# Designing a nanobody against 5-hydroxyisourate hydrolase

The target is 5-hydroxyisourate hydrolase from Pseudomonadota: MGSHTGRLTTHVLDTAHGKPGRGIAVHLYRQQADGRTLICSRLTNADGRCDQPLLEADAMENGTYELDFDIGSYFAALGTDLPEPAFLNIVTLRFAIADANAHYHVPLVCTPWSYSTYRGS

The starting nanobody, numbered sequentially rather than by an antibody scheme, is: QVQLQESGGGLVQAGGSLRLSCAASGNLFKIHLYGWYRQAPGKEREFVAGIMGYGTTYADSVKGRFTISRDNAKNTVYLQMNSLKPEDTAVYYCAAYHIETEEFYWGQGTQVTVSS

Modelled complex:
Amino acid sequence: MGSHTGRLTTHVLDTAHGKPGRGIAVHLYRQQADGRTLICSRLTNADGRCDQPLLEADAMENGTYELDFDIGSYFAALGTDLPEPAFLNIVTLRFAIADANAHYHVPLVCTPWSYSTYRGS
Amino acid sequence: QVQLQESGGGLVQAGGSLRLSCAASGNLFKIHLYGWYRQAPGKEREFVAGIMGYGTTYADSVKGRFTISRDNAKNTVYLQMNSLKPEDTAVYYCAAYHIETEEFYWGQGTQVTVSS
Repeated sequence: MGSHTGRLTTHVLDTAHGKPGRGIAVHLYRQQADGRTLICSRLTNADGRCDQPLLEADAMENGTYELDFDIGSYFAALGTDLPEPAFLNIVTLRFAIADANAHYHVPLVCTPWSYSTYRGS
Repeated sequence: QVQLQESGGGLVQAGGSLRLSCAASGNLFKIHLYGWYRQAPGKEREFVAGIMGYGTTYADSVKGRFTISRDNAKNTVYLQMNSLKPEDTAVYYCAAYHIETEEFYWGQGTQVTVSS
């Protein structure tokens, strides 16, 4: 049933260069008892966002999710001098949706050496 | 909207010190971090120092020489630059990341020139 009004979105921000993280691979998974199941894959656009919500309508369900961000490939492509292997490559954010009618915005603020997230608007 | 204005740049001899100021105004309630960035001629803009909540972060090239600080009463962020090297010559920019707009806001920059 497509009855839910909430959606899931993200936004990647590169604080090492002070700009949106363009062209970053993002993968959304549903967490289950014995692993996780891939829901969708996106590339961030020029604003560091996805062109479509990661979840909306009947895809919005309460549960536990993971977002994977391939920031290692992103920083390497910018010519950043990174060690081998890089300190951060795939950043995984695990979070829960408790209200499928609410908007969940999960931004990633990152450098090659640090990241943070918060529930945005 | 967030407005940032840098001041305190100038010409200084190698080994000297300089203190940059960044006065912030506008909708400051939701600023996640303040940062200093710099851009030398022909190079990409690079991170120098940031202050976020209770923590500070520095680029490796400036650790131990530069200190970022904040005066909340004056809405001003400072960059104290000690032991300056010719390699520190650049335009220095103050930036703020606003968690609601999810945008970076930039000052106009202040020139720092370190002569040998």

Every structure and binding outcome here comes from computational prediction, and none has been measured.

## The CDR3 loop

Would swapping the starting design, our first reference, for an E100A variant improve predicted binding?

Prediction: No, it is a setback. In the binder's CDR3, E100 only grazes target S121, yet with alanine there the nanobody cannot be placed confidently on the target. So faint a contact does not explain the loss.

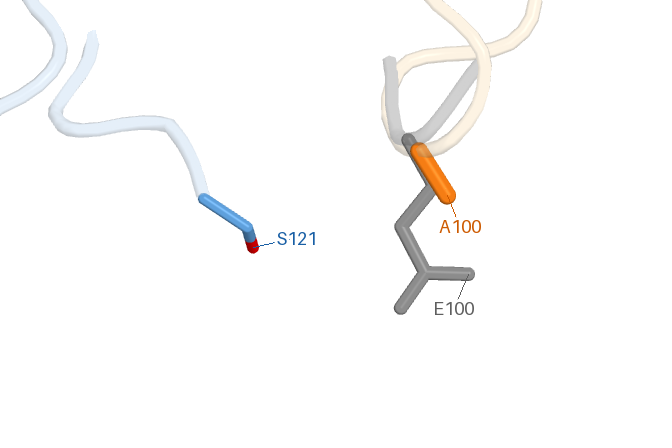
E100A near target S121, with the old side chain in gray, the new one in orange and target residues in blue. In every panel, a dashed line is a polar contact in that particular model; some don't hold up in repeat predictions, and the text doesn't count them.

If Y97E and T101N are made together in CDR3, would you expect a stronger or weaker binder?

Prediction: Far weaker. Binder Y97 rests against target L13 and V109 and hydrogen-bonds to target Y118, while binder T101 just brushes target R49. The new design has no reliable pose. A charged glutamate probably suits that greasy patch poorly, though the effects of the paired changes cannot be separated.

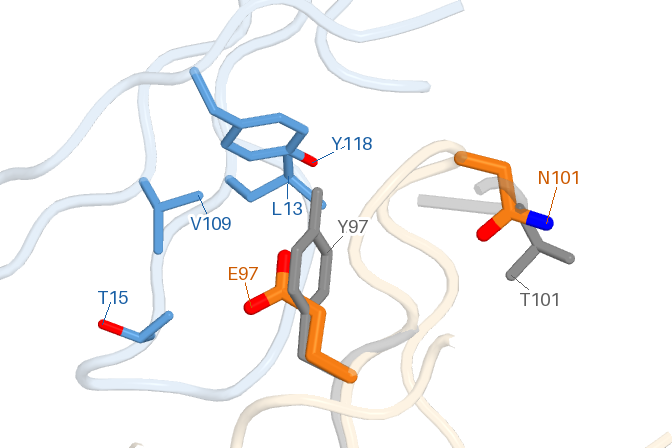
Y97E and T101N, laid onto the reference's pose, with target L13, T15, V109 and Y118.

Is Y97H, on its own, bad news for predicted binding?

Prediction: Yes, binding suffers badly, and no convincing complex forms. Histidine keeps an aromatic ring but is shorter and more polar than tyrosine, so it may cover the nonpolar side chains of target L13 and V109 less well.

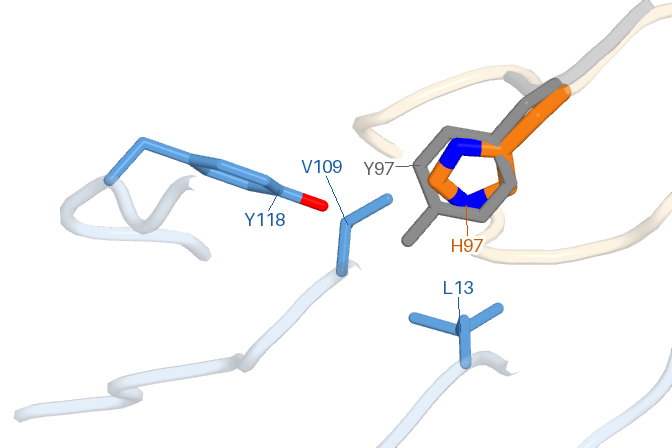
Y97H with target L13, V109 and Y118.

Is predicted binding lost with the CDR3 changes E100D and E102P?

Prediction: Yes, it declines steeply. Binder E100 hardly meets the target, but E102 hydrogen-bonds to target H11 and H105 and lies against H11 and P107. Proline cannot make those bonds and also constrains the backbone, which may be why the pose becomes uncertain. The shorter acid at position 100 could contribute too.

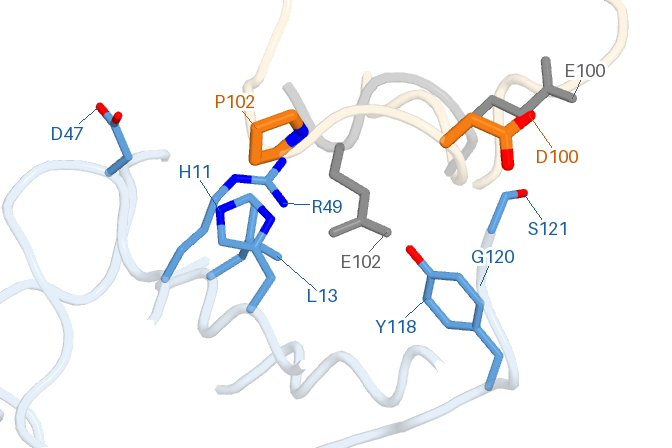
E102P and E100D, laid onto the reference's pose, with target residues including H11, R49, Y118 and S121.

## Binder position 104 and the surrounding loops

Would replacing the reference with an F104Y variant give a better predicted binder?

Prediction: No, it is a major setback. F104, late in the binder's CDR3, nestles among target L13, T15, G18 and K19. Tyrosine adds only a hydroxyl, yet the design no longer docks convincingly. The site may lack either room for that group or a partner to bond with it.

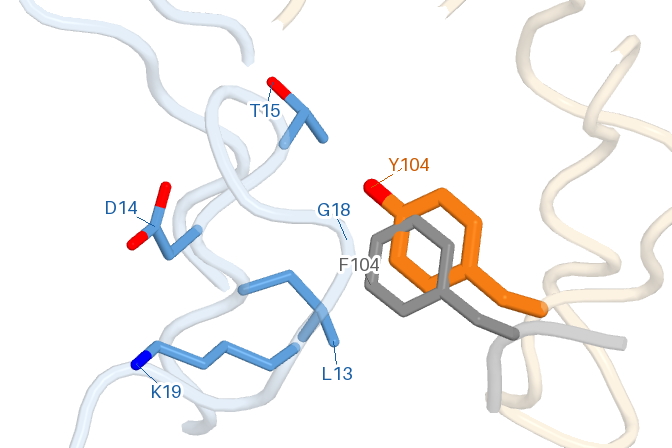
F104Y with target L13, D14, T15, G18 and K19.

With L33F in CDR1 and T101Y in CDR3, would you expect binding to be stronger or weaker?

Prediction: Much weaker. Binder L33 leans on target T15, and binder T101 sits at the fringe near target R49. Both become bulky aromatics, and no dependable pose results. The old contacts do not reveal which change is responsible.

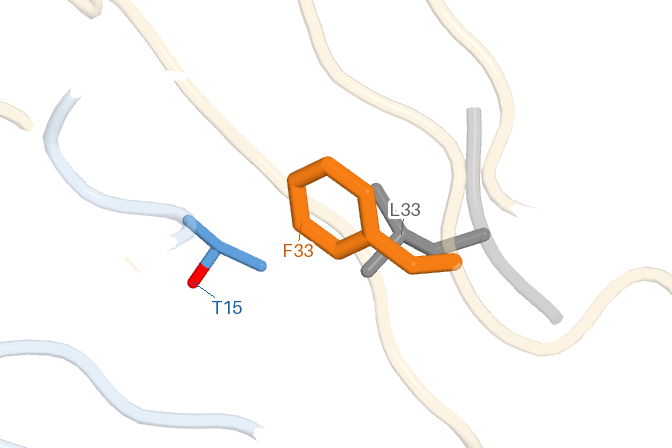
L33F beside target T15.

Does F104H spell trouble for modelled binding?

Prediction: Yes, serious trouble, with no clear placement on the target. Histidine offers a flat ring, as phenylalanine does, but a smaller and more polar one. The surface around target L13 and G18 seems to need more than ring shape alone.

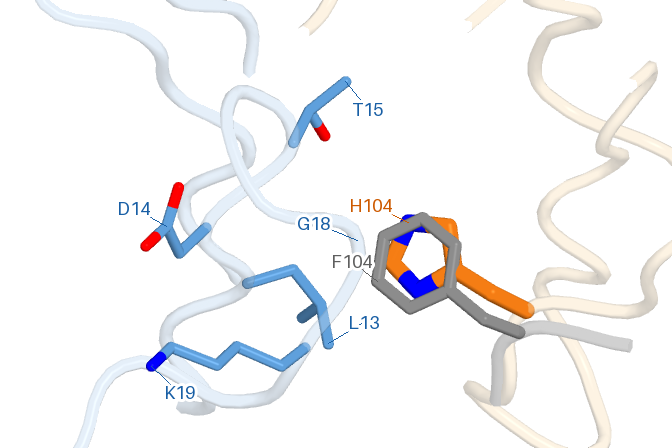
F104H with target L13, D14, T15, G18 and K19.

Is modelled binding lost with F104A?

Prediction: Yes, it falls sharply, and the pose is unreliable. Alanine is nonpolar, but its methyl group presumably cannot span the surface that phenylalanine covers between target L13 and K19.

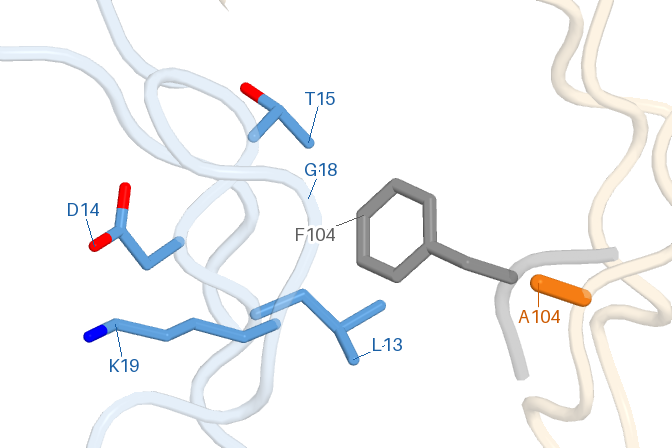
F104A with target L13, D14, T15, G18 and K19.

Would trading the reference for an E100R variant improve the predicted interaction?

Prediction: No, it is a large step back. The change reverses the charge of a binder residue that only skims target S121, and confidence in the complex is lost. Direct contacts offer little explanation, although glutamate might help through the loop's shape or overall charge.

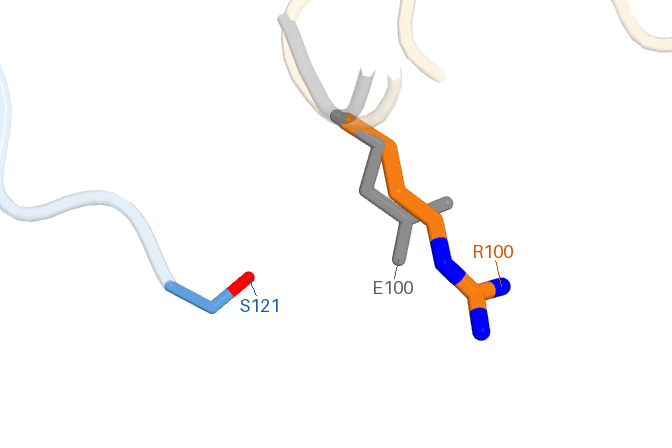
E100R near target S121.

If H32T in CDR1 is combined with F104V, is the expected binder stronger or weaker?

Prediction: Far weaker, with no trustworthy pose. Binder H32 makes only glancing contact with target S116, whereas F104 is well seated. Valine is hydrophobic but short and branched, so it probably replaces the ring poorly. H32T may share the blame.

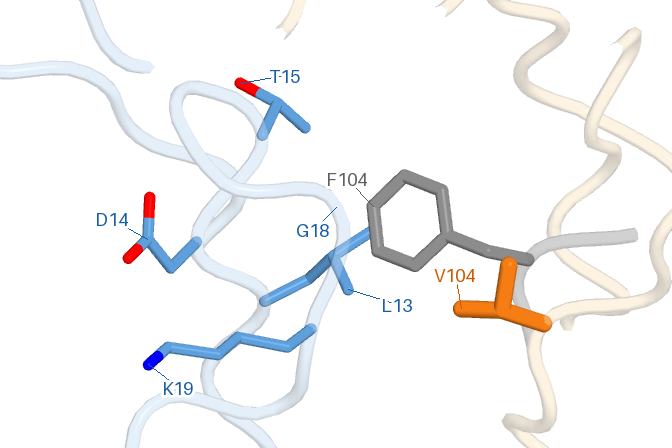
F104V with target L13, D14, T15, G18 and K19.

Is F104S bad news for computed binding?

Prediction: Yes, binding suffers heavily, and the nanobody finds no settled position. Serine gives up both the bulk and the nonpolar surface that phenylalanine presents to target L13, T15, G18 and K19. Taken together, the designs at this position suggest a close fit to phenylalanine itself.

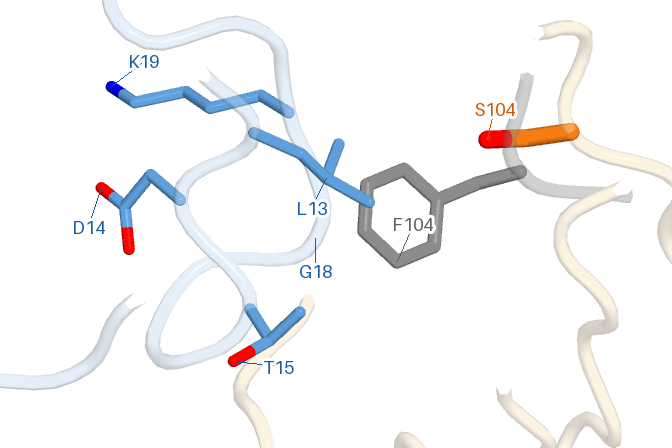
F104S with target L13, D14, T15, G18 and K19.

## Around target Y118

Is predicted binding lost with I99R in CDR3?

Prediction: No, binding is gained, and this design becomes the reference. Like isoleucine, binder R99 lies against target Y118 and hydrogen-bonds to it through the backbone. Binder H32 now also settles against Y118. Arginine's long chain and flat, charged tip suit an aromatic neighbour, so the gain may reflect better enclosure of that tyrosine.

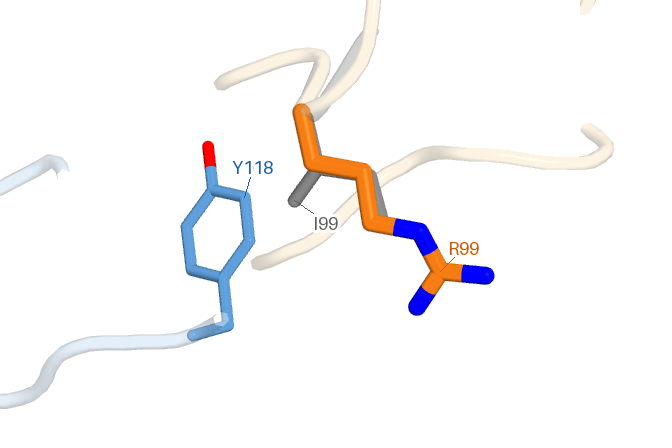
I99R beside target Y118.

Would adding H32V to this reference improve predicted binding?

Prediction: No, it is a severe setback, and H32 stays. Valine removes the CDR1 ring that now meets target Y118, leaving no credible pose. A short, branched side chain probably cannot reproduce histidine's reach or its polar interactions.

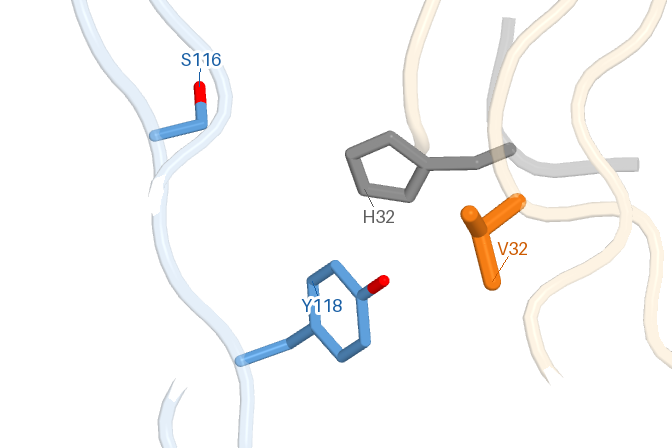
H32V with target S116 and Y118.

## The CDR2 side

If T57E is made in CDR2, would you expect a stronger or weaker binder?

Prediction: Stronger, so T57E joins I99R in the reference. Binder T57 has no lasting contact with the target, while E57 hydrogen-bonds to target T111 and S114. Glutamate is longer, and its carboxylate is a good partner for hydroxyl-bearing residues. The added reach likely explains the gain.

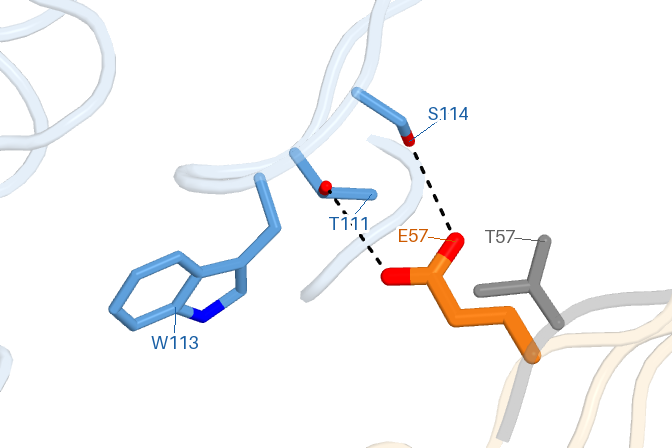
T57E with target T111, W113 and S114.

Are E57A and R99G together bad news for modelled binding?

Prediction: Yes, binding suffers, so the reference keeps E57 and R99. Binder A57 loses the bonds to target T111 and S114. Binder G99 retains the backbone hydrogen bond to target Y118 but has no side chain to lay against it. Either loss, or both, could account for the decline.

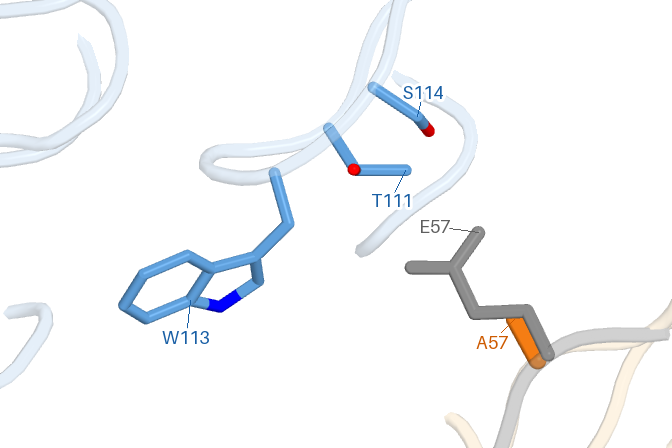
E57A with target T111, W113 and S114.

## Around target L13, T15 and V109

Is predicted binding lost with L33W in CDR1 and Y97L in CDR3?

Prediction: No, binding is gained, and both changes are kept. In the reference, binder L33 only brushes target T15 and V109, whereas W33 sits against T15. Binder L97 preserves the packing with target L13 and V109 but gives up the hydrogen bond to target Y118. Binder E102 now bonds to that tyrosine and touches target L13, and binder M52 meets target S116.

Neither change can take the credit alone. Still, leucine is accepted where histidine and glutamate appear in much weaker predicted binders, which suggests that nonpolar packing matters most at position 97. The result also cautions against blaming bulk at position 33 for the earlier L33F design, which has different accompanying residues.

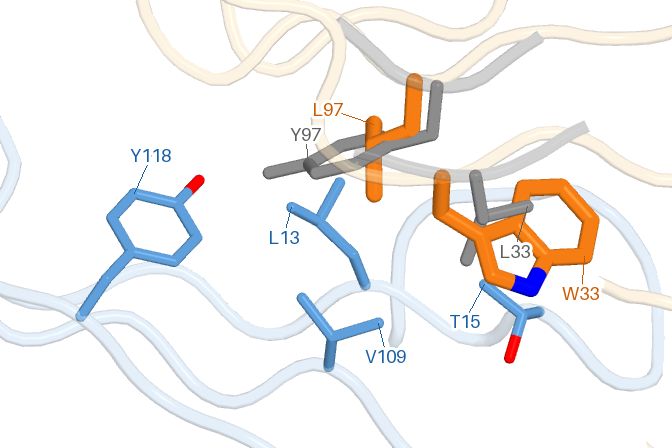
Y97L and L33W with target L13, T15, V109 and Y118.

## The interface as a whole

The best design carries L33W, T57E, Y97L and I99R, has a confidently modelled interface, and is predicted to bind far better than the start: QVQLQESGGGLVQAGGSLRLSCAASGNLFKIHWYGWYRQAPGKEREFVAGIMGYGTEYADSVKGRFTISRDNAKNTVYLQMNSLKPEDTAVYYCAALHRETEEFYWGQGTQVTVSS

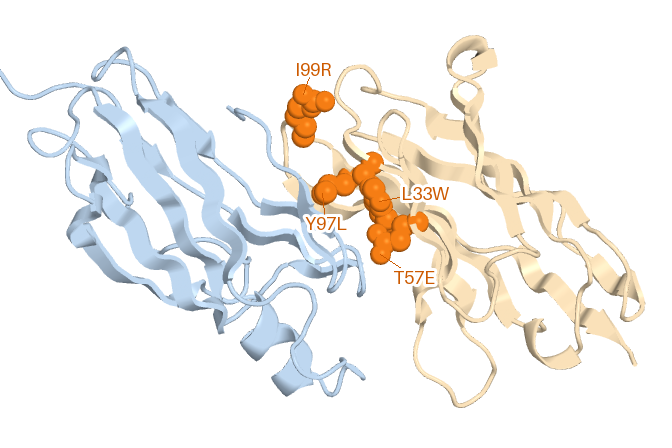
The whole final complex, with the target in pale blue, the binder in pale orange and the side chains that differ from the start as orange spheres.

The predictions favor nonpolar cover for the target surface around L13, T15 and V109. That means phenylalanine at binder position 104 and a hydrophobic side chain at 97, with the best result from L97 paired with W33. The binder's framework extends this cover along the adjoining target loop: Y37 and R45 hydrogen-bond to the backbone of target T15 and H17 respectively, F47 meets target A16, and W106 meets target G18. These framework positions are untested.

Around that patch, the predictions favor glutamates that reach polar partners, with binder E102 bonding to target H11, H105 and Y118, and binder E57 to target T111 and S114. They also favor flanking target Y118 with binder R99 and H32. In the final model, R99 contributes packing without its earlier backbone bond, while H32 also touches target V109 and hydrogen-bonds to target S116.

The changes to avoid, on these predictions, are smaller or more polar residues at binder position 104, histidine or probably an acid at 97, valine at 32, and probably proline at 102. Binder E100 is also best kept, since every design that replaces it is predicted to be weaker, however little it touches the target.